# A minibinder against a Paniceae dienelactone hydrolase domain

The target is a dienelactone hydrolase domain-containing protein from Paniceae.

Target sequence: MAMQQSGSDKHSRASGRRAMASAQCFLCLTVLLAGTAATAKAERSECLDNPPDMSQRGGEAGVIFNDLPGGFRAYVTGAASSSRAIVLASDVFGFEAPLLRQIADKVSEAGYFVVVPDFFNGDYLDSSKNISEWIKLHSQVKAAKDAKPLFAAFKKEGKSIGVGGYCWGGKFSVEMGKTSDVKVVSISHPYIVTTDDMKEVKCPIEILGAQYDEVAPPKLVYQYVSVLRHRTEIPYYAKVFPGVAHGFACRYNTTDPFAVKTAEQALGLMIDWFDKYLK

Starting binder: MLKRRIRVRLNPDDDDDVKLSAEWVPEDVNEESSDIVTEDELDKALENRIKLYDKDQKLKKKK

The two are predicted to dock like this:
Amino acid sequence: MAMQQSGSDKHSRASGRRAMASAQCFLCLTVLLAGTAATAKAERSECLDNPPDMSQRGGEAGVIFNDLPGGFRAYVTGAASSSRAIVLASDVFGFEAPLLRQIADKVSEAGYFVVVPDFFNGDYLDSSKNISEWIKLHSQVKAAKDAKPLFAAFKKEGKSIGVGGYCWGGKFSVEMGKTSDVKVVSISHPYIVTTDDMKEVKCPIEILGAQYDEVAPPKLVYQYVSVLRHRTEIPYYAKVFPGVAHGFACRYNTTDPFAVKTAEQALGLMIDWFDKYLK
Amino acid sequence: MLKRRIRVRLNPDDDDDVKLSAEWVPEDVNEESSDIVTEDELDKALENRIKLYDKDQKLKKKK
Repeated sequence: MAMQQSGSDKHSRASGRRAMASAQCFLCLTVLLAGTAATAKAERSECLDNPPDMSQRGGEAGVIFNDLPGGFRAYVTGAASSSRAIVLASDVFGFEAPLLRQIADKVSEAGYFVVVPDFFNGDYLDSSKNISEWIKLHSQVKAAKDAKPLFAAFKKEGKSIGVGGYCWGGKFSVEMGKTSDVKVVSISHPYIVTTDDMKEVKCPIEILGAQYDEVAPPKLVYQYVSVLRHRTEIPYYAKVFPGVAHGFACRYNTTDPFAVKTAEQALGLMIDWFDKYLK
Repeated sequence: MLKRRIRVRLNPDDDDDVKLSAEWVPEDVNEESSDIVTEDELDKALENRIKLYDKDQKLKKKK
């Protein structure tokens, strides 16, 4: 485990692959993976709102590992000797976000070994890229398949595994929750998570939604519960937070006391959910 | 023995601060909270929240 970290600043506006200009009709590929046309159609919407403030770095307790099982680099924090591991799956802006790493550190303080993988290999979404094209390259279903060696390695070390996810990472988390590899899932303001996904989840699931989320609106959260209620083998918890929008849990305005309080409540609920079901 | 405990919590000051959960708990757990409901009550609460959301969205779509 004594691997060294590096390469944390991978900004790649690289490819002008946006050249497909009118590739909106290709949204079918992303819709085939995720579901409703509303998400695929509203690409400039809340998924890109309030990008992480990269200047908010400070006091990271973890390190970067560049070669985890599955070929991932990741932000890693907490004691490797812990018998409980959490994978935190980022939004579309990736694992370099300072608030996400602060969340990871706080989860580690609750007694977890925490890993925040770079699922995008440095190709993060930004305003120069088209989310419809970007999601074709960064499918959560494919990421869940690619992550299997990572989860197998944790299981081989005797660790019990939970997954928490934000936006893009919400779907990744639910995909892992369809397997026997994880014991508990918590998702916040998810992206591309459908009611059909709720028919397939095999572990306790928490859903933390936002009142003003147009990507995963309150109605969709109620519809998730309408499916989950028939799955009596699965504990669930769902909360719609008032006064907040998509992104509230991991890319909030740190100078707004209400935003901070609400994000801290979501973090506390996620940790409580892990504490309850990850033994 | 376990029983299924269902909770529906509505914030009286904010109709959109909604909590919904279910889990299996020991049969001897004391359940004195008013937010504990039956499956039928959950079903009605979900129907009502969806209808309210749809009405609100139709009013906003009046654009």

All structures and outcomes here are computed predictions rather than measurements, and real binding may differ.

## The binder helix and the pairing strand

If I50W is applied to the starting binder, predicted binding drops sharply. Ile50 sits on the binder's helix and rests against Lys219 and Tyr222 on a helix of the target. With tryptophan there, the model cannot place the binder reliably. The likely problem is space, since an indole ring is a lot to fit between two helices. The starting design remains the running best.

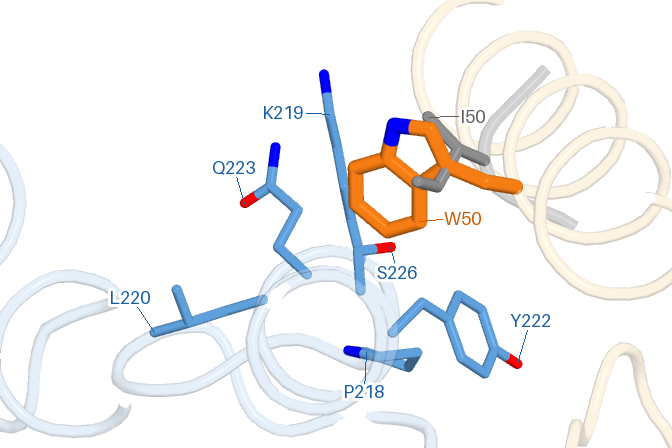
I50W overlaid on the earlier design's pose near target Lys219 and Tyr222, with the old side chain gray, the new one orange and target residues blue. Throughout, dashed lines are the polar contacts of just the one model drawn; the text goes by what most predictions agree on, which may be fewer bonds.

Given A22M, the model expects improved binding. Ala22 lies on the binder's second strand, which pairs with a target strand, and it both touches target Tyr236 and hydrogen-bonds to it through the backbone. Methionine keeps both interactions, while binder Arg4 loses a hydrogen bond to the backbone of target Thr232. No new contact explains the gain, though the longer nonpolar side chain may cover Tyr236 more fully. A22M is carried forward.

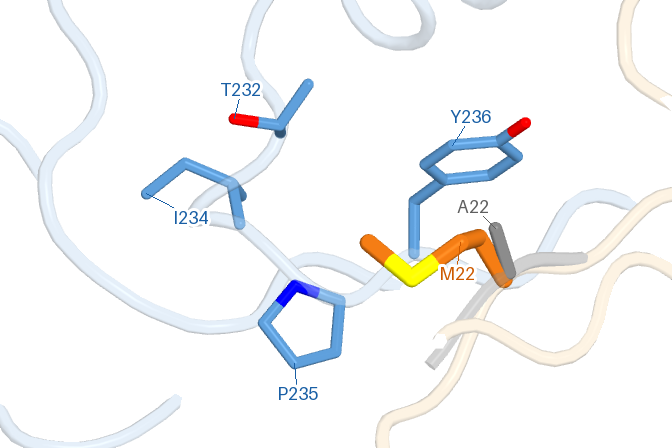
A22M with target Pro235 and Tyr236.

The next round evaluates L20V, and the result is predicted to bind more loosely than the running best. On the same face of the strand, binder Leu20 lies against target Tyr222 and Val225, with a backbone hydrogen bond to Ala238. Valine keeps that bond and the Val225 contact but falls short of Tyr222. The preceding binder loop also adjusts: Asp16 shifts its packing from target Gln211 to Pro242, and Asp17 leaves Pro242. The shorter side chain probably underfills this hydrophobic site, and leucine stays.

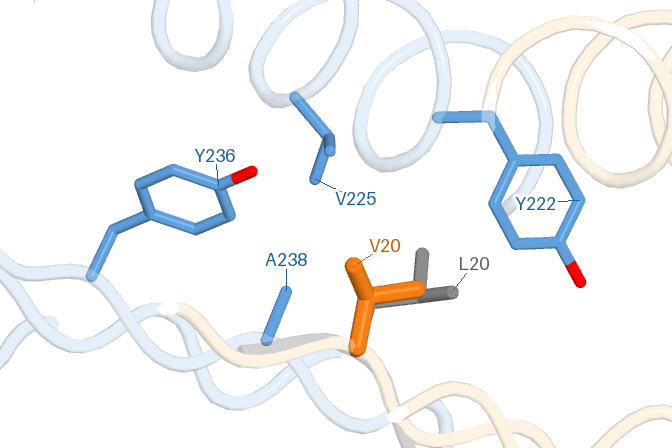
L20V with target Tyr222, Val225 and Ala238.

## Around target Thr232

With R4Y in the binder, binding is expected to fall steeply. Arg4, on the binder's first strand, still leans on target Thr232, whereas the tyrosine variant yields no trustworthy complex. The arginine's hydrogen bond to Thr232 is already absent from the running best, so its loss cannot be the reason. Perhaps the positive charge or the flexibility matters, either here or within the binder's own fold. Arg4 is retained.

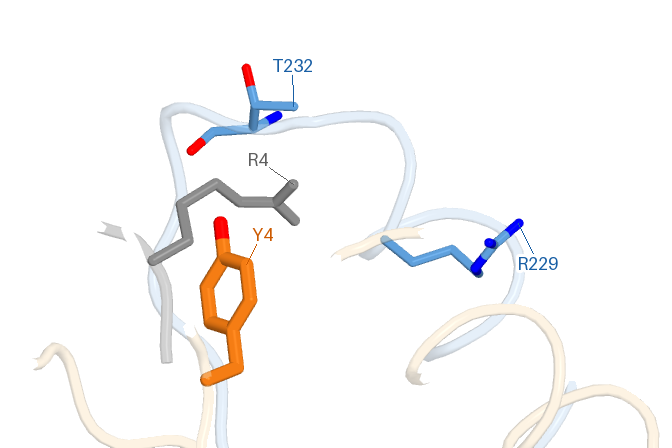
R4Y overlaid on the earlier pose, beside target Arg229 and Thr232.

For W24Y, the model expects greatly diminished binding. Trp24, on the binder's pairing strand, only grazes target Thr232, Glu233 and Pro235 in the running best, yet the variant has no dependable docked position. Such light contacts do not explain so large a loss. The bigger ring may support the binder's own structure in a way that tyrosine cannot, and the substitution is dropped.

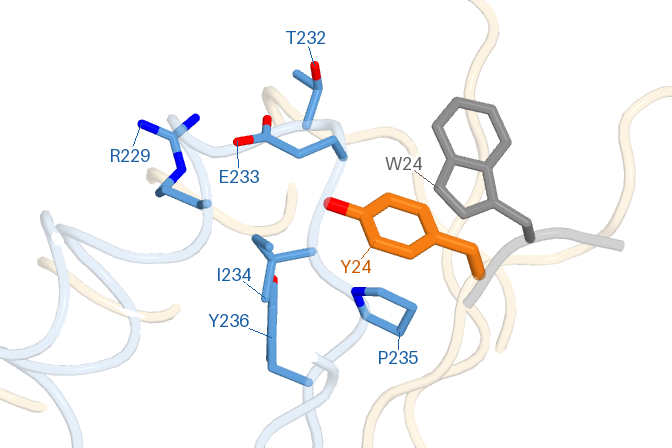
W24Y overlaid on the earlier pose, near target Thr232, Glu233 and Pro235.

## The binder loop and the hydrophobic center

D14E is under evaluation next, and it gives a far looser predicted binder than the running best. Asp14 sits in the binder loop that leads into the pairing strand and touches target Pro242. Glutamate keeps the charge and adds just one methylene, but the model no longer settles on a binding mode. Aspartate often stabilizes turns by bonding to nearby backbone, so loop shape is a plausible explanation. Asp14 stays.

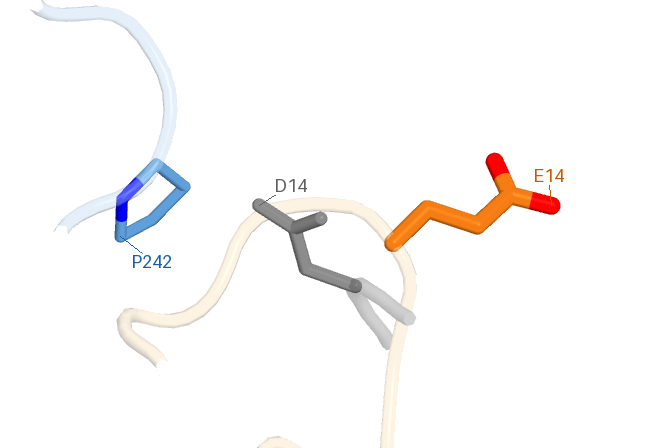
D14E overlaid on the earlier pose, next to target Pro242.

If L46F is introduced, modelled binding goes down heavily. From the binder's helix, Leu46 nestles among Tyr222, Val225 and Ser226 of the target helix. Phenylalanine is also hydrophobic, but with it the arrangement of the two chains becomes uncertain. This suggests a site that is selective about shape, where a broad, rigid ring cannot stand in for a compact branched chain. The running best is unchanged.

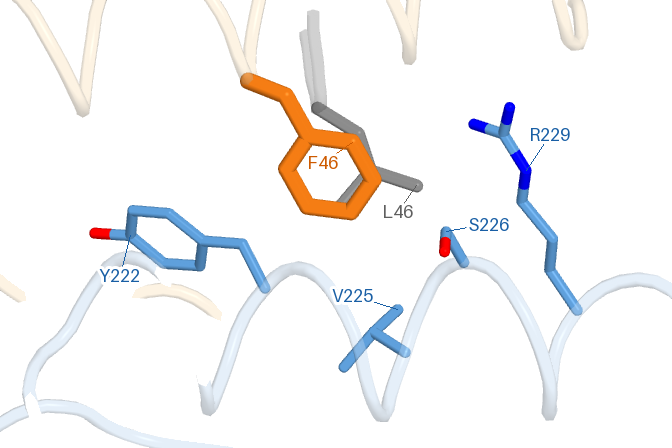
L46F with target Tyr222, Val225, Ser226 and Arg229.

Given D16G, the expectation is much weaker binding. Asp16, in the binder loop, touches target Gln211 and hydrogen-bonds to it. The glycine variant cannot be docked with any assurance. Glycine removes the side chain and frees the backbone at once, so the cost could come from lost contact, a floppier loop or both. It is not carried forward.

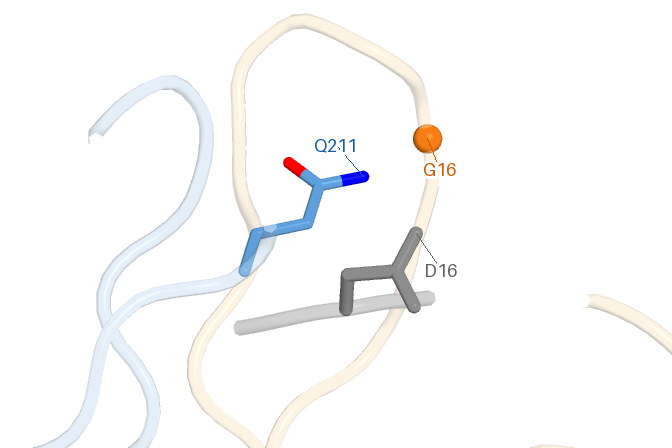
D16G overlaid on the earlier pose, next to target Gln211.

This round tests L20F, and the variant is predicted to hold the target more tightly than the running best. Phenylalanine preserves the leucine's contacts with target Tyr222 and Val225 and the backbone bond to Ala238. Binder Arg49 also gains a hydrogen bond to Tyr222. Set beside the valine result, this suggests that the strand position has room for a larger hydrophobic group and benefits from having it filled. L20F joins A22M in the running best.

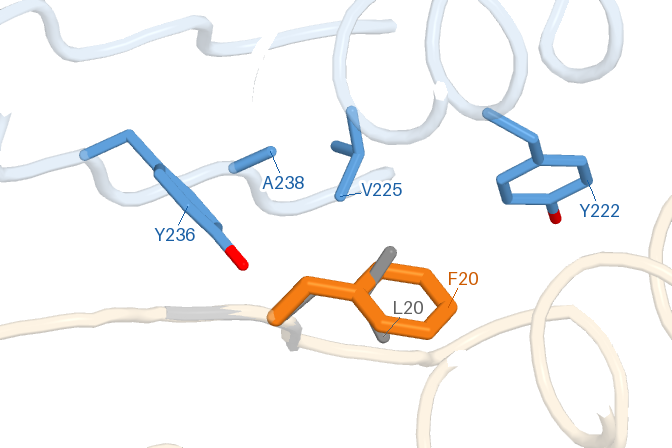
L20F with target Tyr222, Val225, Tyr236 and Ala238.

Once Y53R is applied, computed binding declines severely. Tyr53, farther along the binder's helix, lies over Pro218 and Lys219 at the start of the target helix. With arginine, no credible complex emerges. An aromatic face suits a proline ring and the aliphatic stem of a lysine, and arginine probably gives up that fit while bringing a positive charge close to Lys219. Tyr53 is kept.

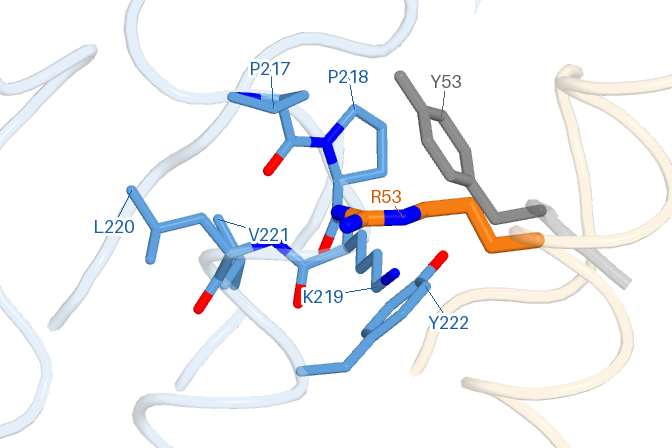
Y53R overlaid on the earlier pose, near target Pro217, Pro218 and Lys219.

With F20M, the model expects essentially unaltered binding. Methionine on the binder strand keeps target Val225 and the backbone bond to Ala238 but lacks the phenylalanine's contact with Tyr222. Elsewhere, binder Trp24 gains a hydrogen bond to the backbone of target Thr232, which may compensate. Neither an aromatic ring nor direct contact with Tyr222 seems essential, so valine's shortcoming is more likely its small size. Phe20 remains.

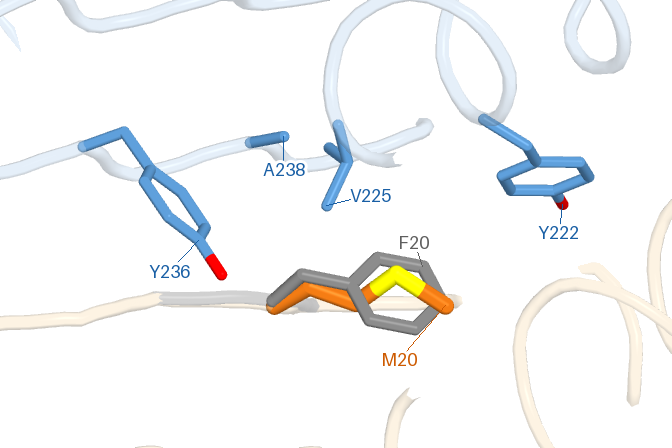
F20M with target Tyr222, Val225 and Ala238.

The substitution considered now is L46R, and its predicted grip on the target is far looser than that of the running best. Binder Leu46 fits against target Tyr222, Val225 and Ser226, while the arginine variant has no reliable placement. Burying a charge in this largely nonpolar patch is presumably costly, especially near target Arg229. Leucine stays, having outperformed both an aromatic and a charged replacement.

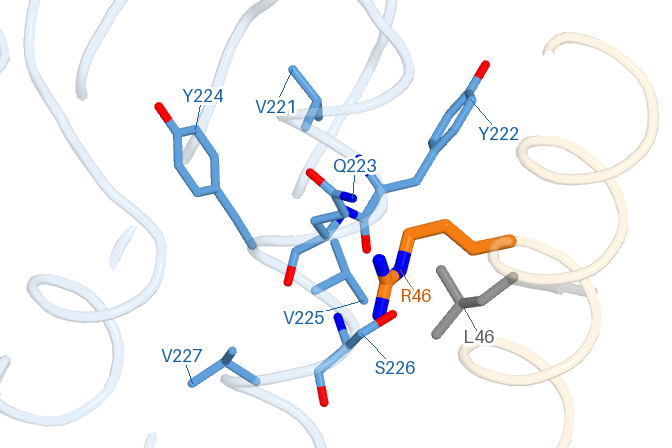
L46R overlaid on the earlier pose, among target Tyr222, Val225 and Ser226.

If the binder carries D14H, binding is predicted to weaken greatly. Asp14 now only brushes target Pro242, but histidine in this loop position leaves the model unsure where the binder sits. The contacts offer little explanation. Since glutamate fares badly too, charge alone is not enough, and the loop may depend on aspartate's particular geometry. The running best keeps Asp14.

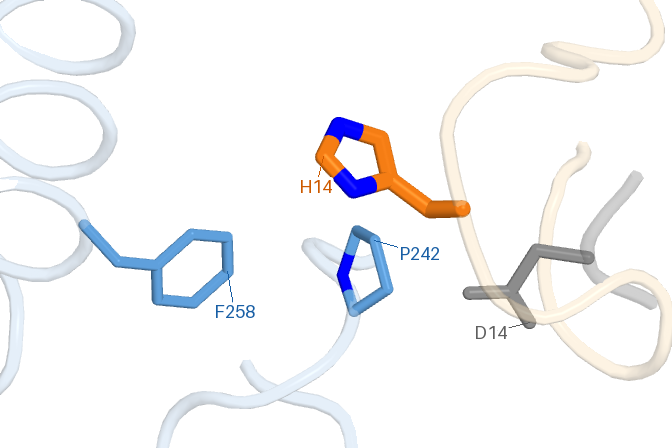
D14H overlaid on the earlier pose, with target Pro242 and Phe258.

Given D16Y, the model expects greatly improved binding. In the binder loop, tyrosine gives up the aspartate's hydrogen bond to target Gln211, but stays against that residue and also reaches Pro218. Other contacts appear: binder Val18 meets target Val240, binder Trp24 hydrogen-bonds to the backbone of target Thr232, and binder Lys60 forms a salt bridge with target Glu214. The hydrogen bond from binder Arg49 to target Tyr222 is lost.

The ring probably adds useful nonpolar contact and helps seat the whole binder. Together with the glycine result, it suggests that side-chain contact at position 16 matters more than the particular hydrogen bond. D16Y is carried forward.

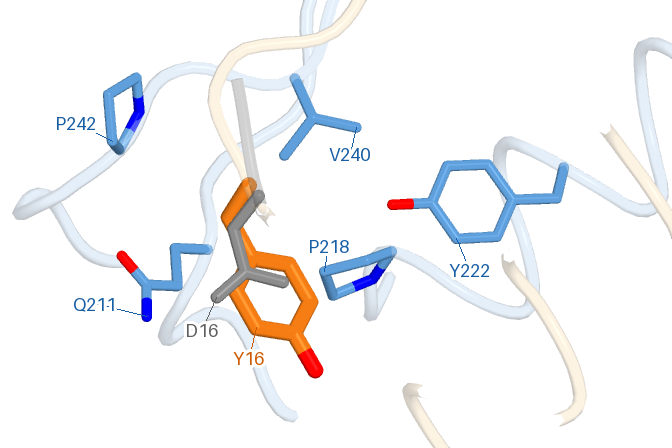
D16Y with target Gln211, Pro218 and Val240.

## The helix face and the polar rim

Here it is D43E that is evaluated, and the variant is predicted to bind about as tightly as the running best. Asp43, on the binder's helix, lies against target Arg229 and forms a salt bridge with it, and glutamate does the same. The flexible arginine can presumably accommodate the extra methylene, in contrast to the same exchange at loop position 14. With no clear gain, Asp43 stays.

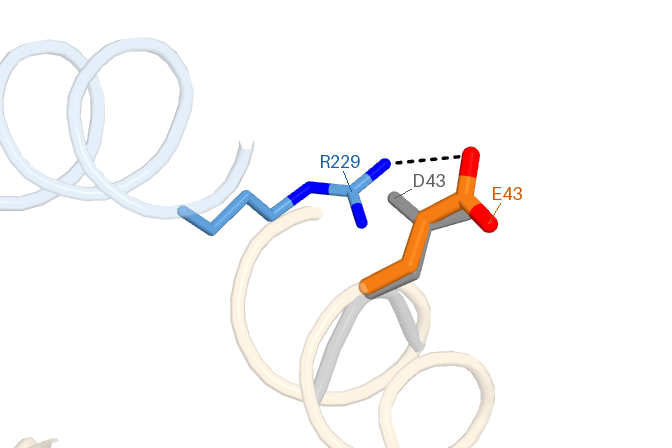
D43E with target Arg229.

If I50V is applied, predicted binding stays roughly flat. Valine on the binder's helix maintains the isoleucine's contacts with target Lys219 and Tyr222. The position apparently tolerates losing a methyl group far more easily than gaining the bulk of tryptophan. The running best keeps Ile50.

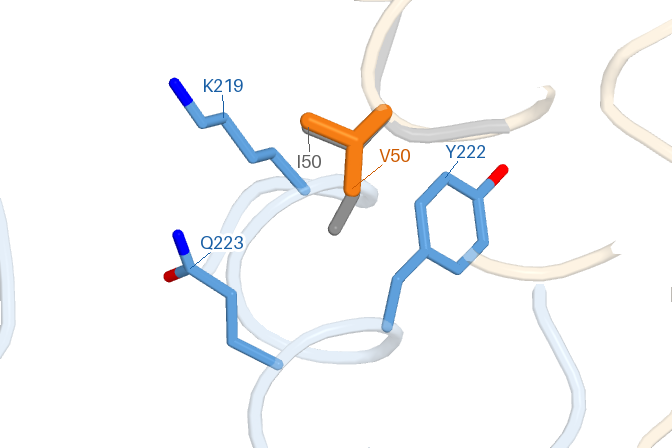
I50V with target Lys219, Tyr222 and Gln223.

For E23S, the model expects little change in binding. Glu23, on the binder's pairing strand, forms a salt bridge with target Lys276, whereas serine only skims Lys276 and Tyr277. The bridge seems to contribute little, as is common for ion pairs that compete with water. Glu23 is left in place.

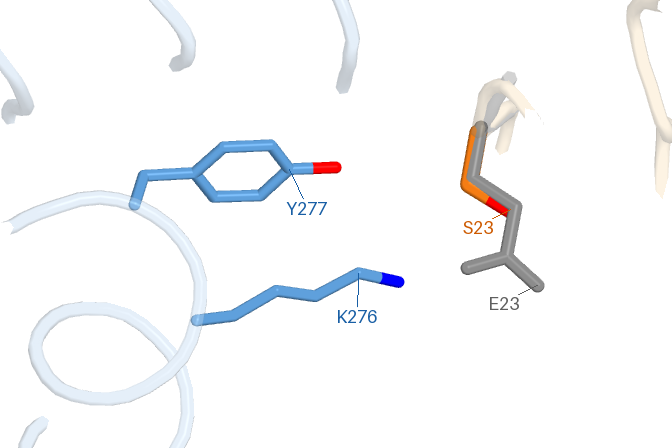
E23S with target Lys276 and Tyr277.

## The interface as a whole

The best design overall carries D16Y, L20F and A22M. It is predicted to bind far better than the start, and its interface is modelled with confidence.

Final binder: MLKRRIRVRLNPDDDYDVKFSMEWVPEDVNEESSDIVTEDELDKALENRIKLYDKDQKLKKKK

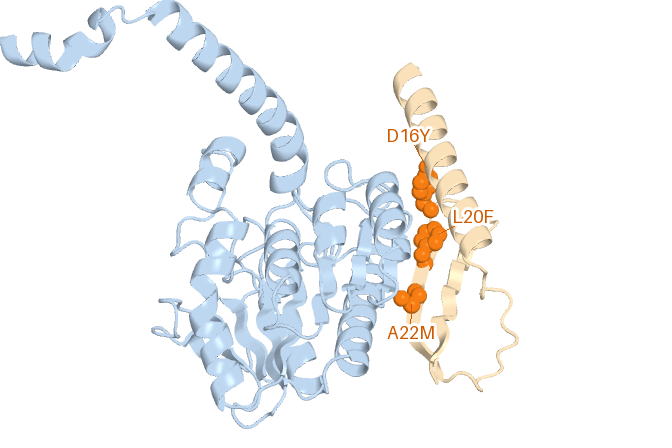
The final complex, with the target pale blue, the binder pale orange and the substituted side chains Tyr16, Phe20 and Met22 as orange spheres.

The predictions favor a binder that pairs a strand with the target's Tyr236 to Val240 segment, through the backbone of binder residues 18, 20 and 22, and lays a helix along the target helix bearing Tyr222. The strand and loop reward added nonpolar bulk at particular sites: phenylalanine or methionine at binder position 20 against target Val225, methionine at 22 against target Tyr236, and tyrosine at 16 reaching target Gln211 and Pro218.

On the binder's helix, they favor leucine at 46, isoleucine or valine at 50, and tyrosine at 53 over target Pro218 and Lys219. Either acidic residue serves at 43, opposite target Arg229, while the salt bridge from strand position 23 appears dispensable.

The predictions argue against large rings at binder positions 46 and 50, arginine at 46 or 53, valine at 20 and glycine at 16. They also favor keeping binder Arg4, Asp14 and Trp24, whose modest contacts with the target give little warning of the predicted cost of the replacements tried.